User: The site I want to understand on this target is chemically mixed. Greasy residues L148, V149 and P150 sit close to a positive charge, R17, and a polar ring, H15, with a helix carrying A54 and the negative E61 alongside. A binder has to cover the grease without leaving the charges unpaired. The target is a RusA family crossover junction endodeoxyribonuclease from Actinomycetes, a family of enzymes that cut four-way DNA junctions.
Target sequence: MTTDTTLAVLDITVHGRPATQGSKTAFVVRPRNGRPRAVMREAGAVDLKPWREAVRSTAAEALHAASNGPWAPVSGPVTVVLTFALPKPASAPKRRRTWPVAARSGDVDKLARACLDALTDSGVWCDDAQVVALTAVKDYVGSEGHLLVPGVRVQVFRVLG
Starting binder, 63 residues: HRNEKFEEVLEEFPEDKRERIRNQVERFMEEGDLPKPVSEFSREELKKLFKIALEIDEFLRRQ

Folding the sequences together gives this model.
């Protein structure tokens, strides 16, 4: 399974602090009328919606700009490369190469999940089941070749053959 | 912001965008989003940063 190295369907950069597609969190709400009840909410939900919209709209705009008419979603297999740039904590060594491994940096698969969901909403493909290979990397901002501020580079390639 | 280089580069941007850029850069600094202190950015890095700041601001205004 080999992608053509010369042409991406999508190659965009999305700025913003990447958010994870997290687990749901239950907590008890105690209204003034006194009856407690459980409420379910997705962990990180406040940050997730703006981030997913940033990914979706940036992708959709790029797809539209590349098309001489309405964009038609890719119908065949694709590969995806996601390169996340995450904030570097002040406590990180300045002179030694380090990686974002603290729990607050987010699991790389959950960062990818949020992006794939947003990309589906962008119309790049019909269903993320079309993604047959995924490479996701998380690193700090300002590393060689990476963004100066938090964000993600998204590359989508058709699979030939 | 921190120095003369910052202000000189900012003046290369349209006057009506400068305060918006400054506000977004301040948010980057407050949130720890930058890889180094802004005073250590070159002029070229500042131009890139300000372009990004404006792109984010414009995105947020469309929501």
């Amino acid at each position: 399974m080999t992608t053509d190295t010369t042409l991406a369907v999508l190659d965009i950069t999305v700025h913003g602090r990447p958010a994870t597609q997290g687990s749901k969190t239950a907590f008890v709400v105690r209204p003034r009328n006194g009856r407690p009840r459980a409420v379910m909410r997705e962990a990180g939900a406040v940050d997730l919606k703006p981030w997913r919209e940033a990914v979706r709209s940036t992708a959709a705009e790029a797809l539209h700009a590349a098309s001489n008419g309405p964009w038609a979603p890719v119908s065949g297999p694709v590969t995806v490369v996601l390169t996340f740039a995450l904030p570097k904590p002040a406590s990180a060594p300045k002179r030694r190469r380090t990686w974002p491994v603290a729990a607050r940096s987010g699991d790389v698969d959950k960062l990818a999940r949020a992006c794939l969901d947003a990309l589906t909403d962008s119309g790049v493909w019909c269903d993320d089941a079309q993604v047959v290979a995924l490479t996701a990397v998380k690193d700090y901002v300002g590393s060689e070749g990476h963004l100066l501020v938090p964000g993600v580079r998204v590359q989508v390639f058709r699979v030939l053959g | 912001h921190r120095n003369e280089k910052f202000e000189e580069v900012l003046e290369e941007f349209p006057e009506d965008k400068r305060e918006r850029i400054r506000n977004q850069v301040e948010r980057f600094m407050e949130e720890g989003d930058l890889p180094k202190p802004v005073s250590e950015f070159s002029r070229e890095e500042l131009k890139k940063l300000f372009k990004i700041a404006l792109e984010i601001d414009e995105f947020l205004r469309r929501q």
How does that binder meet the site?

Expert: Mostly through its second and third helices and the loop between them. Binder F28 covers target V149, while F41 and K48 lie against L148. Binder D33 forms a salt bridge with target R17, and R62 forms one with E61. Further along helix 3, I52 and I56 meet H15, and F59 meets A54. All of this is computed: both the structures and the outcomes below are model predictions, and no experiment has tested them.

User: Start with E55D, on helix 3 of the binder. Is it a neutral change as far as predicted binding goes?

Expert: Yes, neutral by prediction. E55 only grazes target H15, and D55 has no steady contact with the target at all. The mutation keeps the negative charge and shortens the side chain, so little seems to be lost because little was there. The baseline keeps E55.

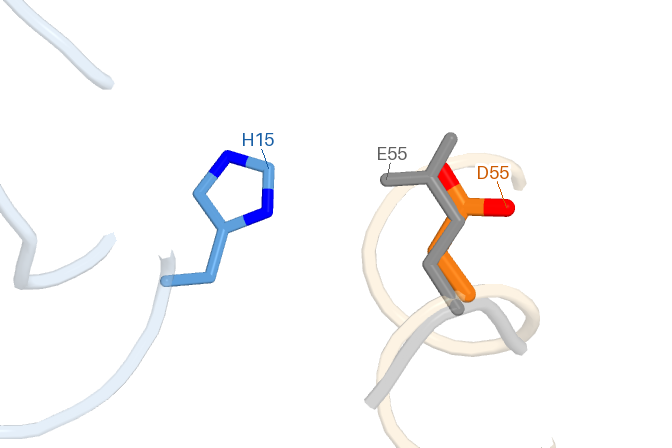
E55D near target H15, with the old side chain in gray, the new one in orange and the target residue in blue. Dashes in these pictures mark polar contacts in a single prediction; the discussion ignores those that don't recur across predictions.

User: Now E31D, at the end of helix 2. Assuming this variant were built, would it be expected to beat the baseline at binding the target?

Expert: Probably not; the prediction has them about even. E31 reaches target R17 through its backbone, in a hydrogen bond that D31 also makes. That contact doesn't directly use the side chain, which may be why the swap costs so little, although the modelled pose does shift. E31 stays.

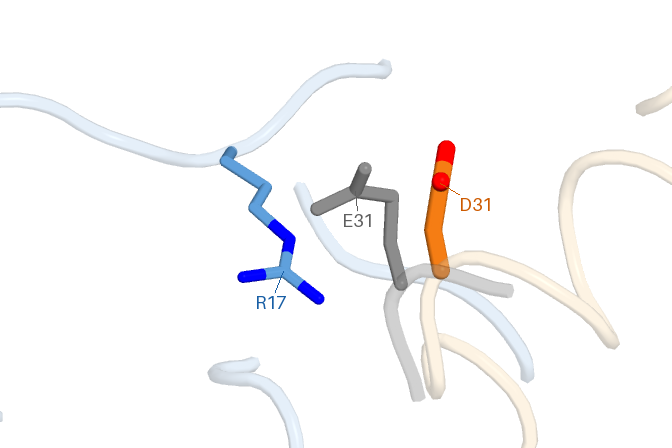
E31D beside target R17.

User: Take I52S, in the middle of helix 3, where I52 lies against target H15 and V149. Label the variant as gain, loss or neutral with respect to predicted binding.

Expert: Gain, and a large one by prediction. Oddly, the contacts get thinner: S52 only lightly touches H15 and V149, where I52 was packed against both. The contact list therefore doesn't explain the gain. One tentative inference is that a small polar side chain suits the neighborhood of polar H15 better than a bulky greasy one. S52 joins the baseline.

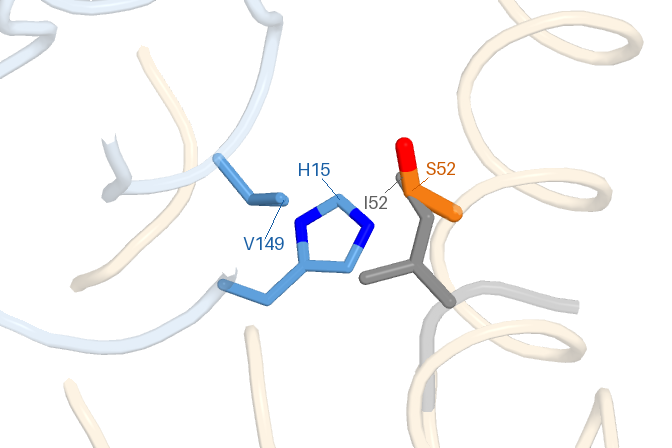
I52S facing target H15 and V149.

User: With S52 in place, consider G32I, in the loop after helix 2. Is that a neutral change for predicted binding?

Expert: No, it's detrimental, with a large predicted loss. G32 sits lightly against target R17 and P87; I32 has no steady contact, and the pose moves. Neighboring D33 loses its salt bridge with R17, and K48 comes off L148, though binder L49 picks up L148 instead. Glycine has no side chain, so the added bulk may be what displaces the loop. G32 stays.

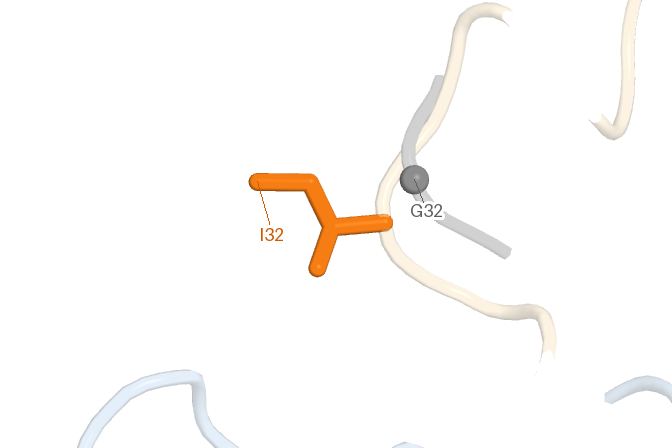
G32I, with the old binder laid onto the variant's pose and no target residue close enough to be drawn.

User: Next to it is D33, which pairs with target R17 and also touches P150. Assuming the D33L variant were built, would it be expected to beat the baseline?

Expert: Probably not; it is predicted to fall far short. With L33, the model no longer settles on a pose it can trust, so any contacts drawn for it mean little. Leucine is greasy enough for P150 but has no charge to offer R17, and that is the likely problem. D33 is retained.

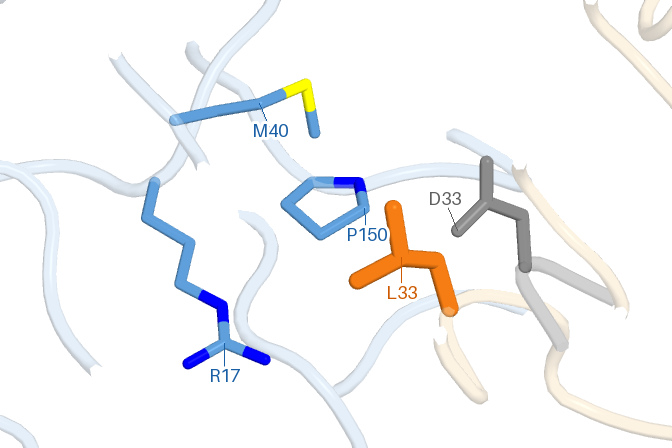
D33L with target R17, M40 and P150.

User: And D33R at the same position? Gain, loss or neutral for predicted binding?

Expert: Loss, again a large one by prediction, and again without a reliable pose. The mutation replaces a negative charge with a positive one opposite the positive R17 of the target. Repulsion where there was attraction is a reasonable inference. The baseline still carries D33.

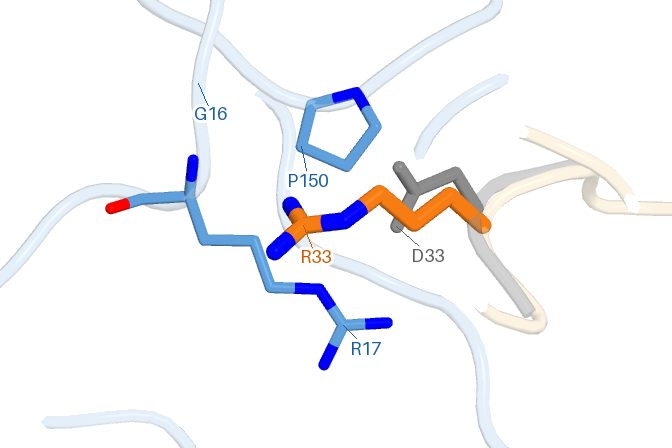
D33R, laid onto the earlier design's pose, with target G16, R17 and P150.

User: Move to I56R on helix 3, where I56 packs against target H15. Is this mutation neutral as far as predicted binding goes?

Expert: No, it's beneficial, a clear predicted gain. R56 still lies against H15, and its side chain adds a hydrogen bond to the H15 backbone. Isoleucine can't form such a bond with its side chain, so the new polar contact plausibly accounts for the improvement. The baseline now has S52 and R56.

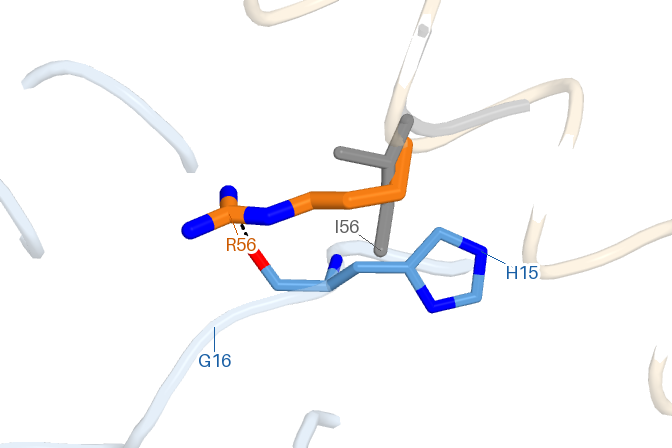
I56R with target H15 and G16.

User: Further along the same helix, F59 rests on A54 of the target's helix. Assuming the F59Y variant were built, would it be expected to beat the baseline?

Expert: Most likely, yes; the prediction is a clear improvement. Y59 keeps the ring against A54, and the mutation adds a hydroxyl group. No new contact is seen for that hydroxyl, so the contacts don't explain the gain. The baseline becomes S52, R56 and Y59.

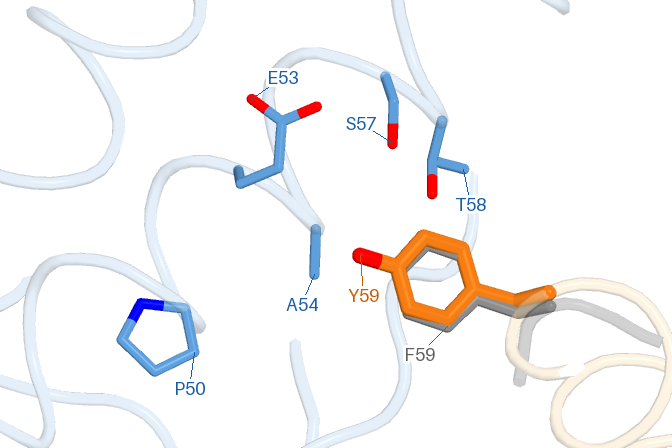
F59Y against the target helix, with P50, E53, A54, S57 and T58.

User: At the start of helix 3, E45 now lies against target L148. Label E45L as gain, loss or neutral for predicted binding.

Expert: Loss, and a large one by prediction. Leucine against leucine sounds favorable, yet the variant has no dependable pose. The contacts don't say why; they show only that E45 already packs on L148 despite its charge. E45 stays.

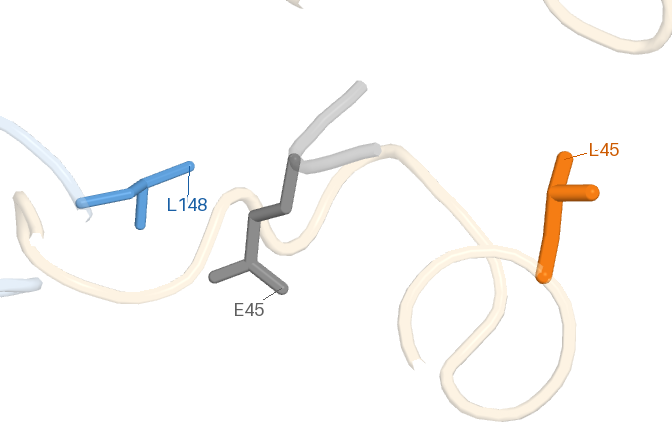
E45L, laid onto the earlier design's pose, with target L148.

User: Back to the loop, with D33V. Valine is smaller than leucine. Is it a neutral change for predicted binding?

Expert: No, it's detrimental, though less severely than D33L or D33R by prediction. This time there is a pose to read. V33 still touches target P150, but the salt bridge with R17 is gone, and so is the backbone hydrogen bond from binder E31 to R17. Keeping the greasy contact doesn't make up for the missing charge, it seems. D33 remains in the baseline.

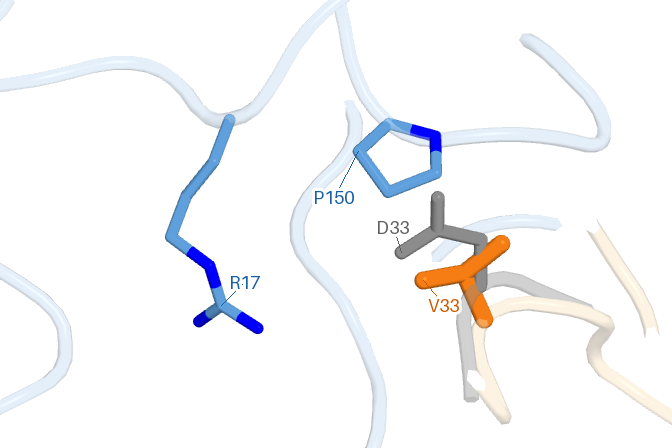
D33V with target R17 and P150.

User: What about R56F, which trades the newer arginine for an aromatic ring? Assuming it were built, would it be expected to beat the baseline?

Expert: Probably not; they'd be about even by prediction. F56 gives up the hydrogen bond to the H15 backbone but packs on both H15 and G16 of the target. A broad, flat ring may repay in packing what it loses in polar contact. With no predicted advantage, R56 is kept.

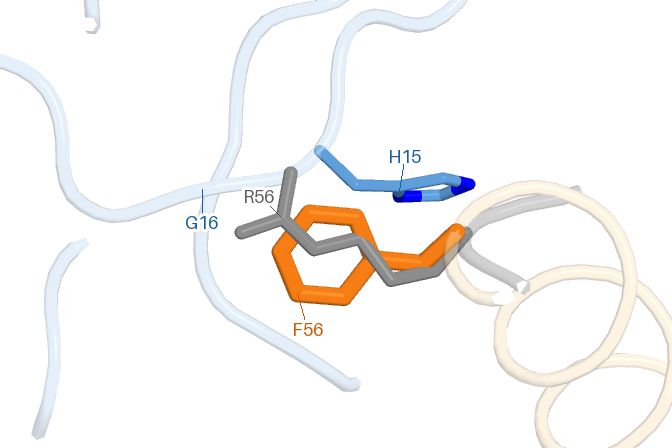
R56F with target H15 and G16.

User: K48, on helix 3, packs on target L148. Label K48W as gain, loss or neutral for predicted binding.

Expert: Loss, a clear one by prediction, even though the contacts multiply. W48 touches G145, H146, L147 and L148, where K48 meets only L148. More contact is not automatically better; the large ring may simply be too bulky here. The baseline keeps K48.

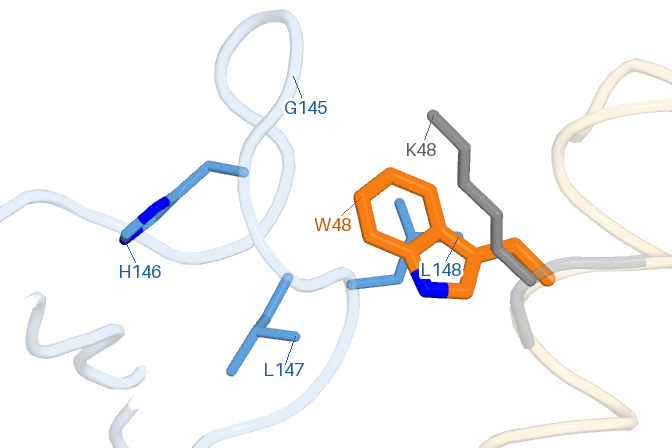
K48W with target G145, H146, L147 and L148.

User: L34I, in the loop, only reshapes a greasy side chain. Is it neutral as far as predicted binding goes?

Expert: Yes, neutral by prediction. L34 lightly touches target V141, L148 and V149, and I34 does the same. The two side chains are equally greasy and have the same number of atoms, which fits the lack of change. L34 stays.

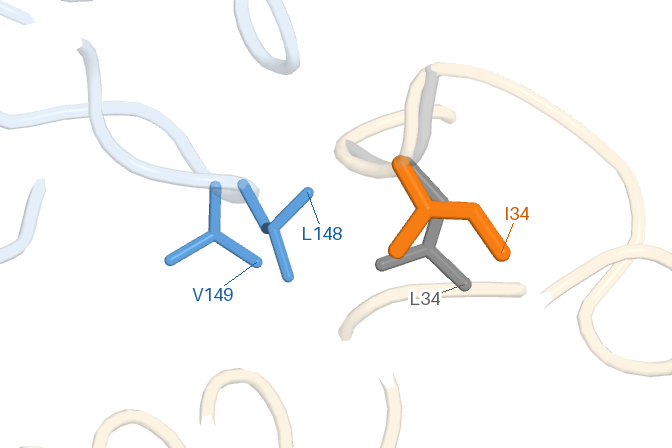
L34I with target L148 and V149.

User: F28 on helix 2 covers target V149. Assuming the F28V variant were built, would it be expected to beat the baseline?

Expert: Probably not; it is predicted to fall far short, and the model finds no trustworthy pose. Valine is greasy too, but much smaller and without a ring, so it probably can't cover V149 as phenylalanine does. F28 is kept.

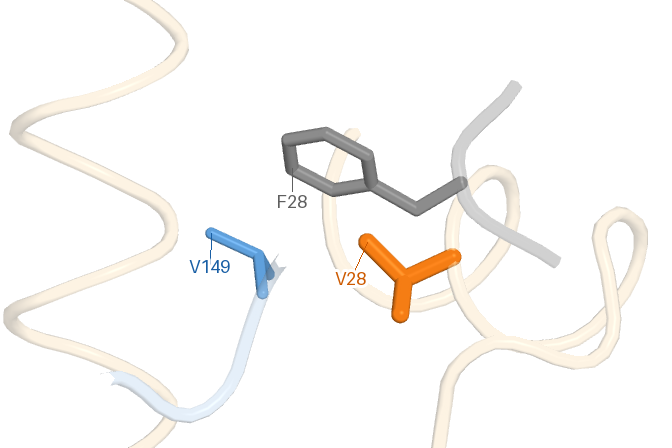
F28V with target V149.

User: Return to K48, this time with K48L. Gain, loss or neutral for predicted binding?

Expert: Neutral by prediction. L48 packs on target L148 just as K48 does. Losing the positive charge costs little here, which suggests that size, more than charge, was the trouble with W48. K48 remains.

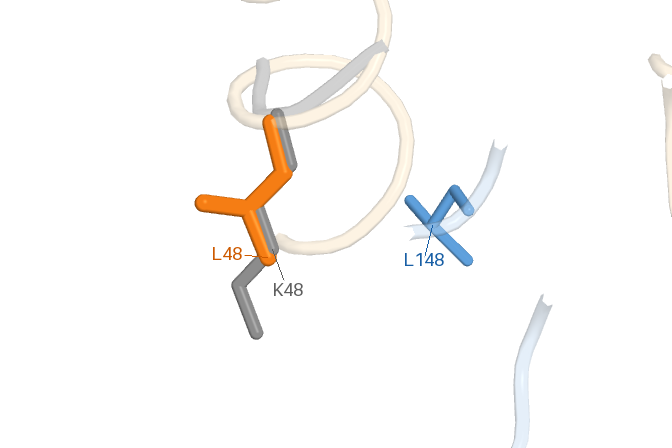
K48L with target L148.

User: And R56I, which restores the original isoleucine alongside S52 and Y59? Is it a neutral change for predicted binding?

Expert: No, it's detrimental, a clear predicted loss. I56 still packs on target H15 but lacks the hydrogen bond to its backbone. It has neither arginine's polar reach nor phenylalanine's ring, which fits all three residues tried here. R56 stays.

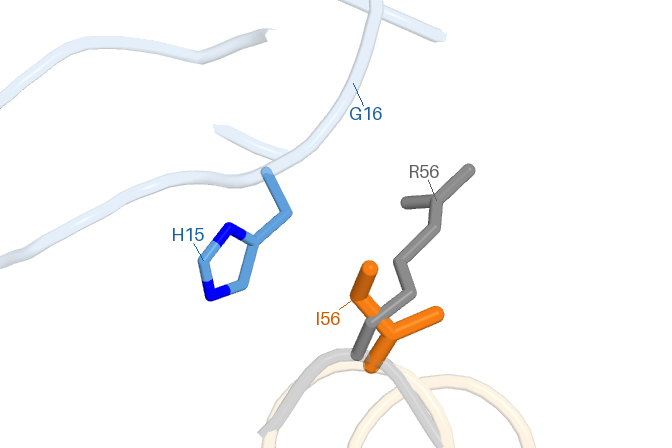
R56I with target H15 and G16.

User: Which design comes out best overall, then?

Expert: The one carrying I52S, I56R and F59Y, predicted to be far better than the start. In its modelled complex, E55 also forms a hydrogen bond with target H15, which the starting design lacked.
Best design: HRNEKFEEVLEEFPEDKRERIRNQVERFMEEGDLPKPVSEFSREELKKLFKSALERDEYLRRQ

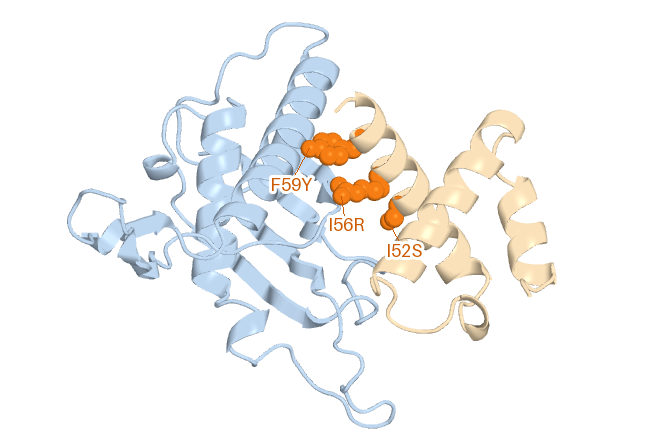
The whole complex, with the target in pale blue, the binder in pale orange and the side chains changed by I52S, I56R and F59Y as orange spheres.

User: So what does this target want from a binder?

Expert: The predictions favor a negative charge at position 33, facing target R17. Leucine, valine and arginine all lose there, so avoid greasy or positive replacements. Keep glycine at 32, where isoleucine appears to disturb the loop. Position 28 calls for a large aromatic side chain over V149; valine falls well short.

Around L148, keep E45, since leucine fails there for reasons the contacts don't show. Position 48 accepts lysine or leucine but not bulky tryptophan. Near H15, small, polar serine is strongly favored over isoleucine at 52, while 56 wants arginine or phenylalanine rather than isoleucine. At 59, tyrosine is favored over phenylalanine against A54, though the reason is unclear.

Conservative swaps at 31, 34 and 55 change little, but E55D was tried only in the starting design, before E55 gained its bond to H15. The broad lesson is to match the charge at R17, cover V149 with a ring, and not count contacts as if each were a gain.